Scientist: The target is a glyoxalase-like domain protein: MELGNFSVSLSVKDLHASIKFYETLGFRQVSGDVTQNWIVLSNGNARIGLFQGMFEGNMMTFNPKWDEQKNTTAGTDVREIAQALEDAGYTLLQSLQAEGEEGPAYFMVKDLDGNVLLFDQHV

The starting antibody Fv, with heavy (H:) and light (L:) chains each numbered sequentially, is: VH: QVQLVQSGAEVKKPGASVKVSCKGSGYNPDGIFIHWVRQAPGQRLEWIGEIYLSTGLTKYNQKFKGRVTLTVDISASTAYMELSSLRSEDTAVYYCARSFLIFGFDIWGQGTLVTVSS VL: DVVMTQSPLSLPVTPGEPASISCRSSQSLLKNKSYTFLNWYLQKPGQSPQLLIYGASNRYSGVPDRFSGSGSGTDFTLKISRVEAEDVGVYYCMQTLQSPYTFGQGTKVEIK

Folding the sequences together gives this model.
Amino acid sequence: MELGNFSVSLSVKDLHASIKFYETLGFRQVSGDVTQNWIVLSNGNARIGLFQGMFEGNMMTFNPKWDEQKNTTAGTDVREIAQALEDAGYTLLQSLQAEGEEGPAYFMVKDLDGNVLLFDQHV
Amino acid sequence: QVQLVQSGAEVKKPGASVKVSCKGSGYNPDGIFIHWVRQAPGQRLEWIGEIYLSTGLTKYNQKFKGRVTLTVDISASTAYMELSSLRSEDTAVYYCARSFLIFGFDIWGQGTLVTVSS
Amino acid sequence: DVVMTQSPLSLPVTPGEPASISCRSSQSLLKNKSYTFLNWYLQKPGQSPQLLIYGASNRYSGVPDRFSGSGSGTDFTLKISRVEAEDVGVYYCMQTLQSPYTFGQGTKVEIK
Repeated sequence: MELGNFSVSLSVKDLHASIKFYETLGFRQVSGDVTQNWIVLSNGNARIGLFQGMFEGNMMTFNPKWDEQKNTTAGTDVREIAQALEDAGYTLLQSLQAEGEEGPAYFMVKDLDGNVLLFDQHV
Repeated sequence: QVQLVQSGAEVKKPGASVKVSCKGSGYNPDGIFIHWVRQAPGQRLEWIGEIYLSTGLTKYNQKFKGRVTLTVDISASTAYMELSSLRSEDTAVYYCARSFLIFGFDIWGQGTLVTVSS
Repeated sequence: DVVMTQSPLSLPVTPGEPASISCRSSQSLLKNKSYTFLNWYLQKPGQSPQLLIYGASNRYSGVPDRFSGSGSGTDFTLKISRVEAEDVGVYYCMQTLQSPYTFGQGTKVEIK
């Protein structure tokens, strides 16, 4: 099962200070707006979202059928990923949202320890 | 200071359409929804619908389905709500609001007064 | 539709005293024993709503700690431990479990 591109979103208390910390490690902004309390940083092979005050804890995001450069790839469709979790007896936090049997769709799930996973398929 | 900036007040006649814009800055489409909510004078807030910026998927309050269209222009960081076949009871302040995934509407526009009168 | 019912609808308060607002939903807002789809907003006079609480009990960033949310299932409470003059306005609960998302009637808090 191939889950696609991966990033982590970190909950932070002081966005400006956290940006400065990650910039010291060579991260640079690739999207987002600090005035909207969210920014995305990249350091070549690592992608981190920082956001302030929107939720507690951290979140993992997968983009099925994408690579790190947003090229469409072969991989497991998000609908199959959701089905596999449900077949194994897990209940989704937000059920699959789609307008059809192919193309863009997303769902959310928590793992057993409360960590949030977003599966967000764009293609 | 975080904000969404909406287009200005509108006065319309019954049967017309209105299109309200909602401009943000630095939109990251991943995980971001734009919701539309209205408030008629002295009334509670009423959710109209939402659009998921990363995919363009929409949900509408069934009360407005058929009269409302939500769209987004990602390159312009602007969301739109178009409401057609206006009636006097559509007179309200219309708000756009952002949510990150399921986590509440944390940023609101300033509101756009739409007045429908003959 | 999920019906949200607030009480009281009008709440005159004295500064420095506690205040409590109830919200009841027509069905449970707790999903999978893990998240409660209940939010609280304050609309100050002449302003847009502002988020106070999400997930029934989580204070939004920058919201003073005198605000707290509690409850589970169908019954929820917003408490203000010591009301300040800046707390006047209309308080709304909202559910986001099920489309259409719905708000309570509002509770108008004003200084007595």

Every structure and every gain, loss or tie here is computed rather than measured.

Does H:L57W+H:F100K hurt the antibody's binding?

Colleague: Yes, it is predicted to hurt. In the starting design, H:L57 lies against target A98, E99 and Y106, while H:F100 sits among target F51, M54, F55 and M59. The variant cannot be placed reliably, so its contacts are unknown. A charged lysine probably suits that greasy patch poorly, though the bulky tryptophan may also contribute. The start remains the incumbent, our best design so far.

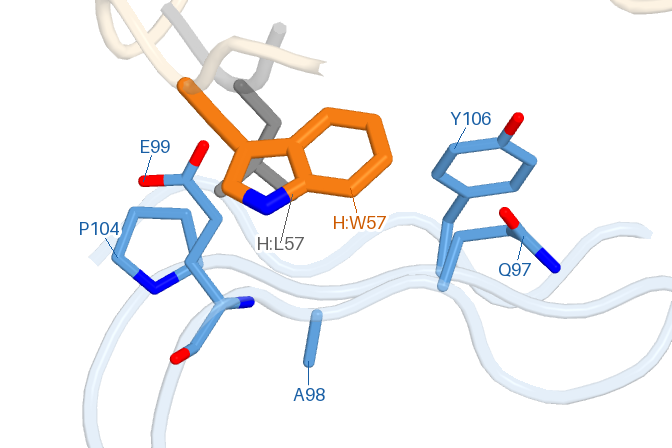
H:L57W is shown near target A98, E99 and Y106, with the old side chain gray, the new one orange and target residues blue. In every panel, a dashed line is a polar contact in that particular model; a bond that most other predictions lack is treated as absent in the text.

Scientist: Does H:Y52V+H:T55K make it a weaker binder?

Colleague: Yes, weaker in the prediction. H:Y52 rests on target Y106 and hydrogen-bonds to D120, and H:T55 touches target P104. No dependable pose emerges afterward. Valine has neither the reach nor the polar group to engage D120, a plausible cost that cannot be separated from the lysine's effect. Neither change is kept.

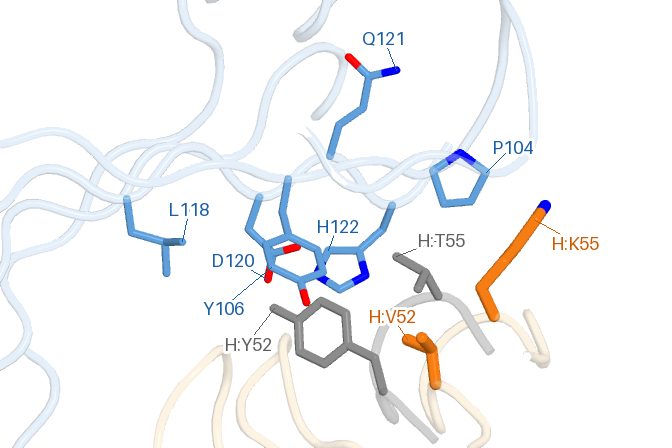
H:Y52V+H:T55K is shown with target P104, Y106, D120 and H122.

Scientist: Does H:F33W push affinity up or down?

Colleague: Down, as computed. H:F33, in the first heavy-chain loop, leans on target Y106. With tryptophan the binding geometry becomes uncertain, so I can only infer that the larger ring is hard to accommodate. The incumbent stands.

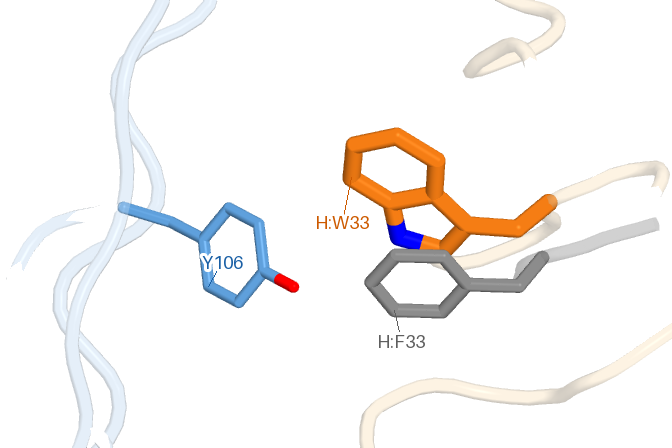
H:F33W is shown beside target Y106.

Scientist: How would H:Y52F+H:K59S change the interaction?

Colleague: It would be expected to weaken it. These changes in the second heavy-chain loop remove the hydroxyl that bonds to target D120 and the amine that bonds to target Q97. Losing polar partners may be the cost, but there is no trustworthy new structure to check. Both are dropped.

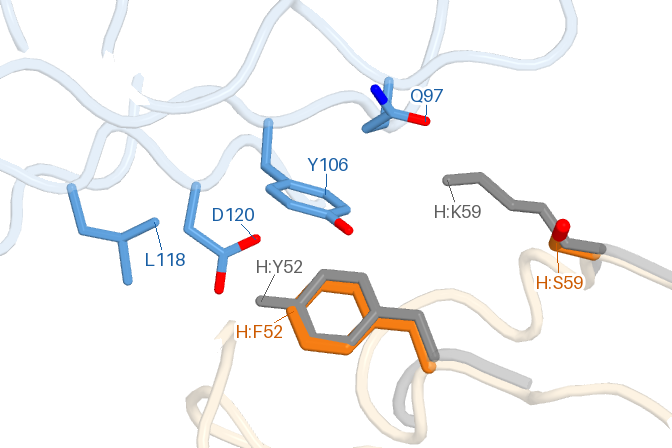
H:Y52F+H:K59S is shown with target Q97, Y106 and D120.

Scientist: Can you tell me whether H:P29Y+H:F103Y improves affinity?

Colleague: Yes, predicted affinity improves. H:P29 has no consistent contact, whereas H:Y29 lies against target W38, V40 and F51 and hydrogen-bonds to S9. Either ring at H:103 touches target F55. Elsewhere, H:D30 gains a hydrogen bond to target N63, and L:N32 loses one to the target's L92 backbone. Covering more hydrophobic surface seems a likely benefit, although neither change is isolated. Both enter the incumbent.

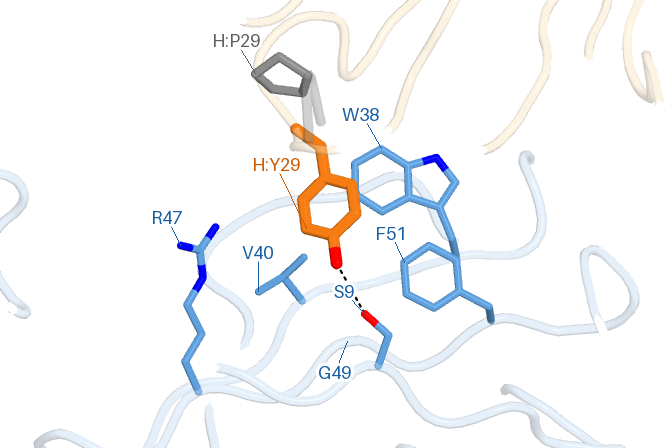
H:P29Y is shown with target S9, W38, V40 and F51.

Scientist: Does H:I32F weaken binding?

Colleague: No, it strengthens modelled binding. The isoleucine makes no lasting contact, but phenylalanine reaches target W38, F51 and M54. Its longer, flat side chain apparently fills space over the same aromatic patch that H:Y29 meets. H:F32 is carried forward.

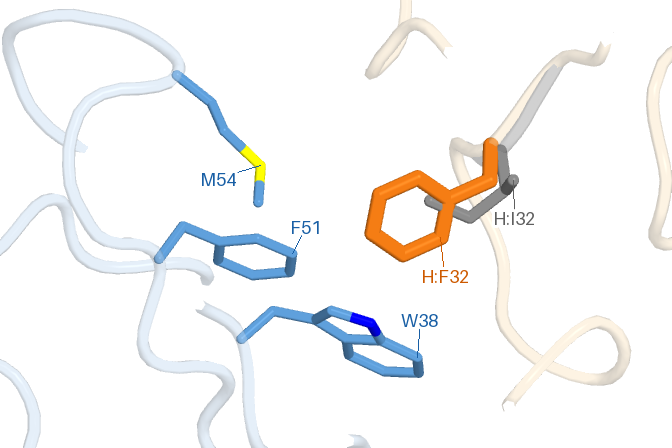
H:I32F is shown with target W38, F51 and M54.

Scientist: Does H:F32V+H:R98L hurt binding?

Colleague: Yes, predicted binding suffers. H:V32 keeps target W38 but falls short of F51 and M54. At the base of the third heavy-chain loop, H:R98 hydrogen-bonds to the target's Q36 backbone, while leucine only grazes that residue. Either the lost packing or the lost bond could matter, and the incumbent stays.

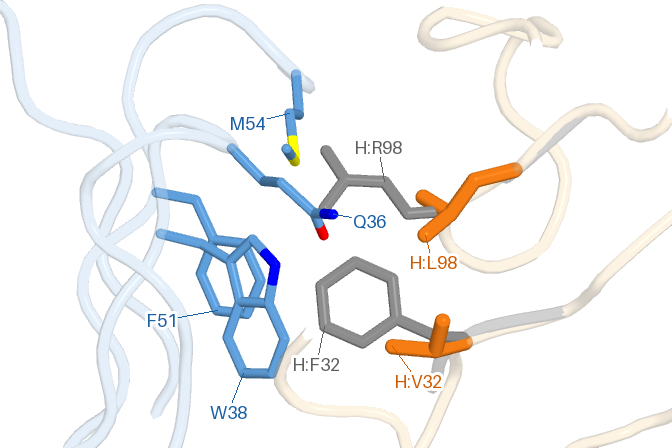
H:F32V+H:R98L is shown with target Q36, W38, F51 and M54.

Scientist: Does H:G56K+H:K59M make the antibody a weaker binder?

Colleague: No, computed binding is about the same. H:56 has no stable contact as either glycine or lysine. H:M59 gives up the hydrogen bond to target Q97, while H:S54 gains bonds to target D120 and H122. The Q97 bond may therefore be dispensable, or its loss compensated. Without a gain, neither change is adopted.

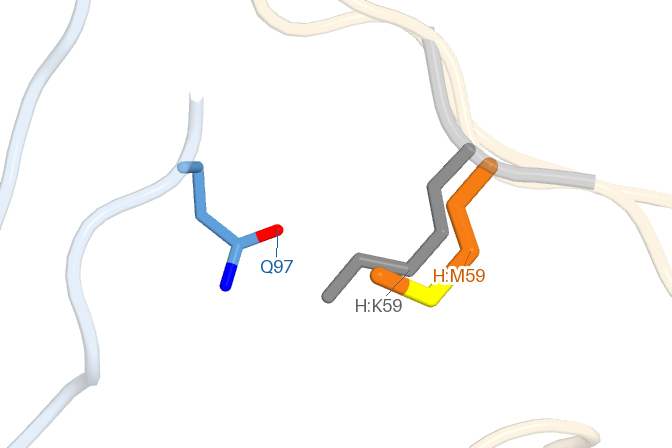
H:K59M is shown beside target Q97.

Scientist: In your view, does H:R98T+L:K31W move affinity up or down?

Colleague: Down, by the prediction. L:K31 only skims target T91, L92 and L93, whereas tryptophan settles against them and bonds to the L92 backbone. H:T98, however, loses the bond to the target's Q36 backbone. Both pairs that replace H:R98 fare worse, which suggests the arginine matters without proving it. The incumbent is retained.

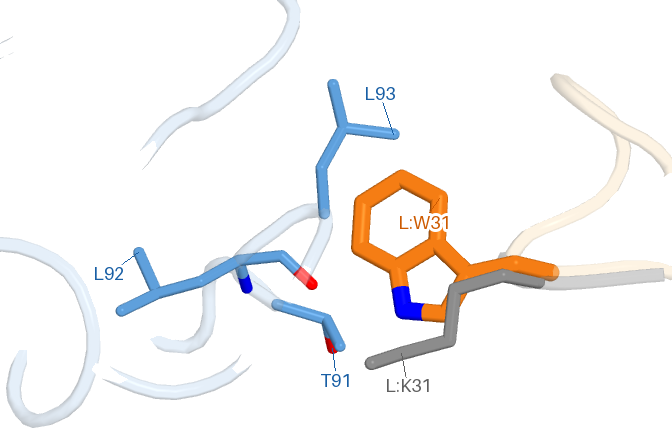
L:K31W is shown with target T91, L92 and L93.

Scientist: How would H:Y29L+H:F32I alter the interaction?

Colleague: It is predicted to weaken it. H:L29 still meets target W38 and F51 but misses V40, and H:I32 loses the ring's contacts with target W38, F51 and M54. H:D30 also loses hydrogen bonds to target N63 and H122. The pair undoes the helpful H:I32F, so the leucine need not be at fault. Both aromatics stay.

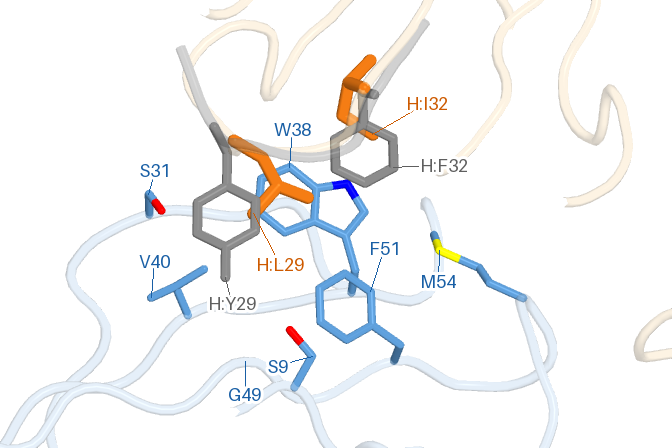
H:Y29L+H:F32I is shown with target W38, V40, F51 and M54.

Scientist: Does L:N32A improve affinity for the target?

Colleague: Yes, computed affinity improves. In the first light-chain loop, L:N32 touches target T91 and bonds to its backbone; alanine keeps only the packing. Meanwhile L:K31 gains a hydrogen bond to target S95 and L:Y35 meets target L93, although H:F100 loses target M59. The smaller residue perhaps lets its loop settle more favorably. L:A32 joins the incumbent.

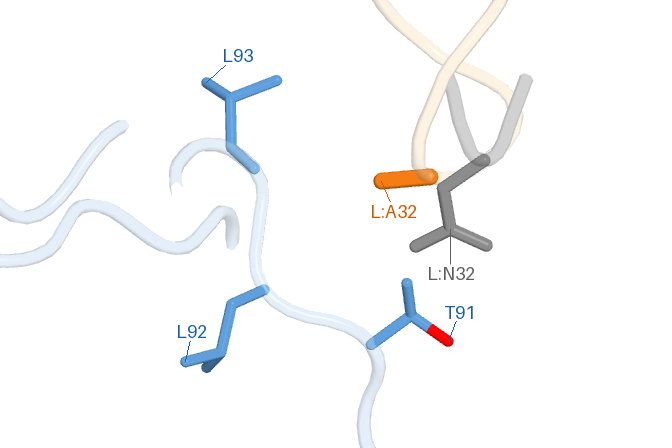
L:N32A is shown with target T91, L92 and L93.

Scientist: Does H:Y29H weaken binding?

Colleague: No, predicted binding looks unaffected. Histidine retains target W38 while giving up V40 and F51, and H:F32 also loses target F51. The contacts don't readily explain why this costs so little, though a ring against W38 may be enough. The incumbent keeps tyrosine.

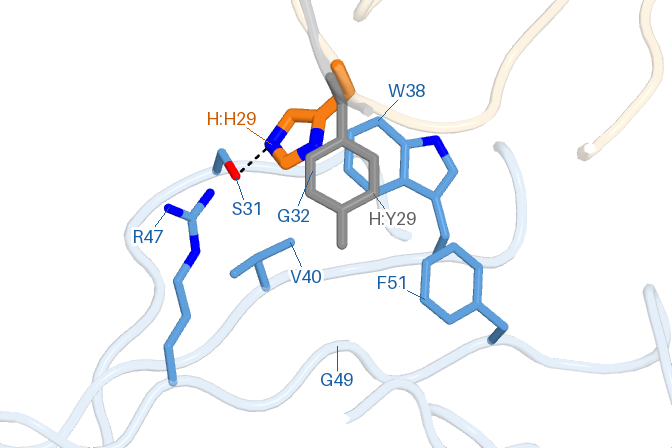
H:Y29H is shown with target W38, V40 and F51.

Scientist: Does H:Y52K+L:N58T hurt the antibody's binding?

Colleague: No, it is predicted to help. H:K52 still lies along target Y106 and replaces the hydrogen bond to D120 with a salt bridge. Valine and phenylalanine, in the earlier pairs, offer that carboxylate no partner. A positive charge may also ease repulsion between target D120 and nearby H:D30. L:T58 rests against target E56, which asparagine hardly reaches, so the credit may be shared. Both changes are kept.

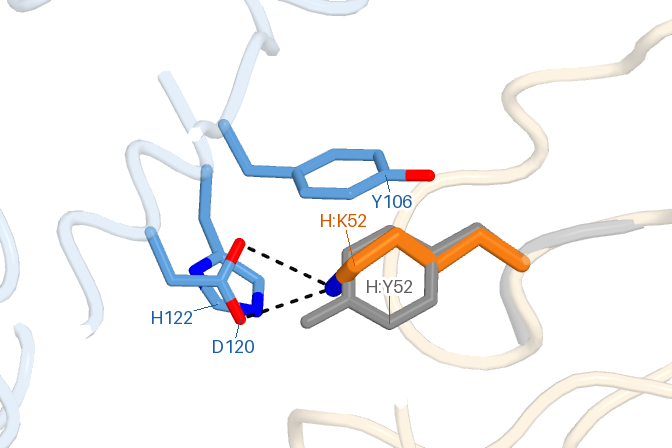
H:Y52K is shown with target Y106, D120 and H122.

Scientist: Does H:Y103M make it a weaker binder?

Colleague: Yes, weaker as modelled. Both side chains touch target F55, and the only contact lost is elsewhere, between L:Y60 and target G53. That explains little, but a rigid ring may fit against F55 better than a flexible methionine does. H:Y103 remains.

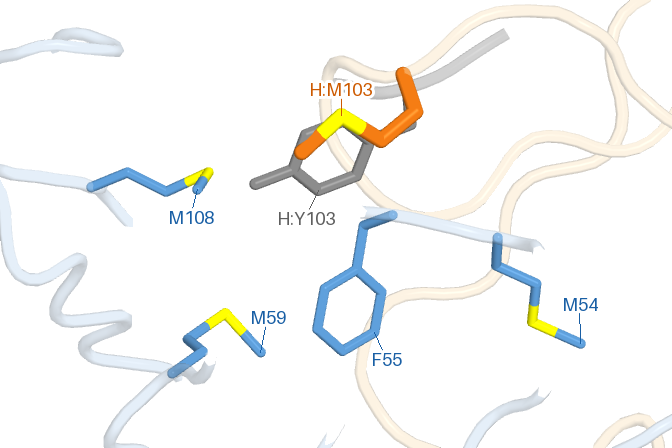
H:Y103M is shown with target M54, F55, M59 and M108.

Scientist: Which way does H:F33L+H:D106Q push affinity?

Colleague: Up, according to the prediction. H:L33 only brushes target Y106, where phenylalanine makes fuller contact. H:D106 scarcely reaches target M54, but the longer, neutral glutamine hydrogen-bonds to its backbone. H:L57 gains target Q97 and A98, and H:Y103 gains target M108, while hydrogen bonds to target D33 and N63 disappear. The new backbone bond could help, as could extra room near target Y106, which would fit the H:F33W result. The pair is carried forward.

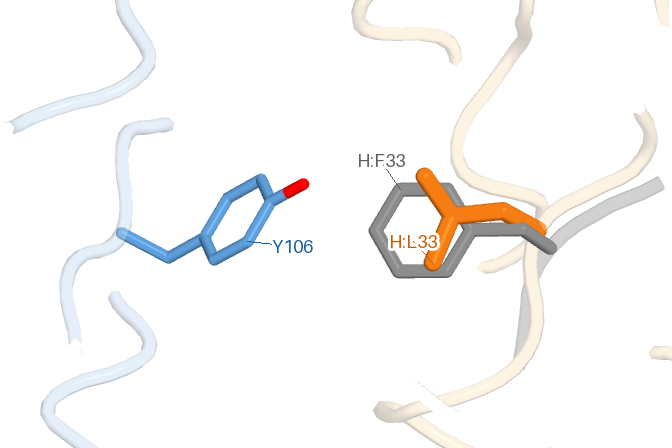
H:F33L is shown beside target Y106.

Scientist: How would H:G26Y+H:L101G change the interaction?

Colleague: It would be expected to weaken it. H:G26 just grazes target W38, and tyrosine there finds no steady partner. H:L101 nestles among target M59, M108 and L118, all of which glycine abandons. Uncovering that hydrophobic surface and loosening the loop is the likeliest cost, though H:G26Y may contribute. The incumbent stands.

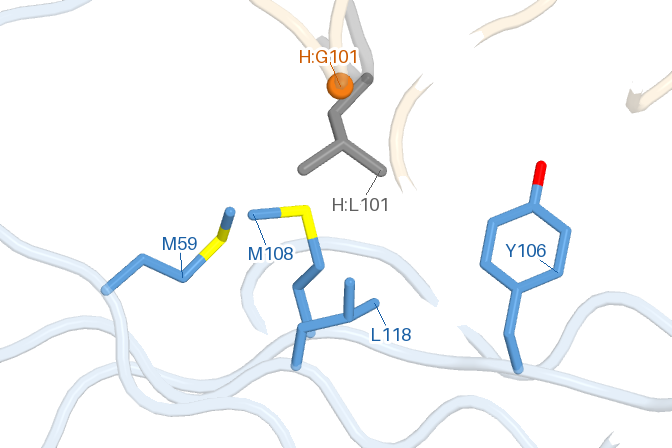
H:L101G is shown with target M59, M108 and L118.

Scientist: Which design comes out best overall?

Colleague: The one carrying H:P29Y+H:I32F+H:F33L+H:Y52K+H:F103Y+H:D106Q+L:N32A+L:N58T. It is predicted to bind far better than the start, with a confidently modelled interface.

Its sequence is: VH: QVQLVQSGAEVKKPGASVKVSCKGSGYNYDGFLIHWVRQAPGQRLEWIGEIKLSTGLTKYNQKFKGRVTLTVDISASTAYMELSSLRSEDTAVYYCARSFLIYGFQIWGQGTLVTVSS VL: DVVMTQSPLSLPVTPGEPASISCRSSQSLLKAKSYTFLNWYLQKPGQSPQLLIYGASTRYSGVPDRFSGSGSGTDFTLKISRVEAEDVGVYYCMQTLQSPYTFGQGTKVEIK

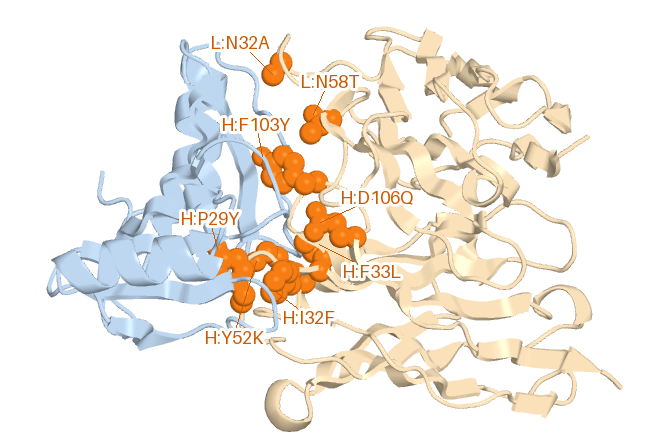
The whole final complex is shown with the target pale blue, the binder pale orange and side chains that differ from the start as orange spheres.

Scientist: What does this target want from a binder?

Colleague: The predictions favor broad hydrophobic coverage from the heavy chain. The target patch around W38, F51 and M54 suits phenylalanine at H:32 and a ring at H:29, where tyrosine and histidine do about equally well. Target F55, M59, M108 and L118 are covered by H:F100, H:L101, H:I102 and H:Y103, with tyrosine preferred to methionine at H:103.

Around that core, they favor a polar partner for target D120, with lysine at H:52 in the best design, and glutamine at H:106 reaching the target's M54 backbone. These come with L:T58 and H:L33 respectively, so their individual worth is uncertain. Beside target T91, a small alanine at L:32 is preferred to asparagine.

The predictions argue against tryptophan at H:33. Less directly, through paired changes, they discourage a charge at H:100, glycine at H:101, smaller aliphatic residues at H:32 and purely nonpolar ones at H:52. Keeping H:R98 also looks prudent, although its bond to target Q36 is not evident in the final model.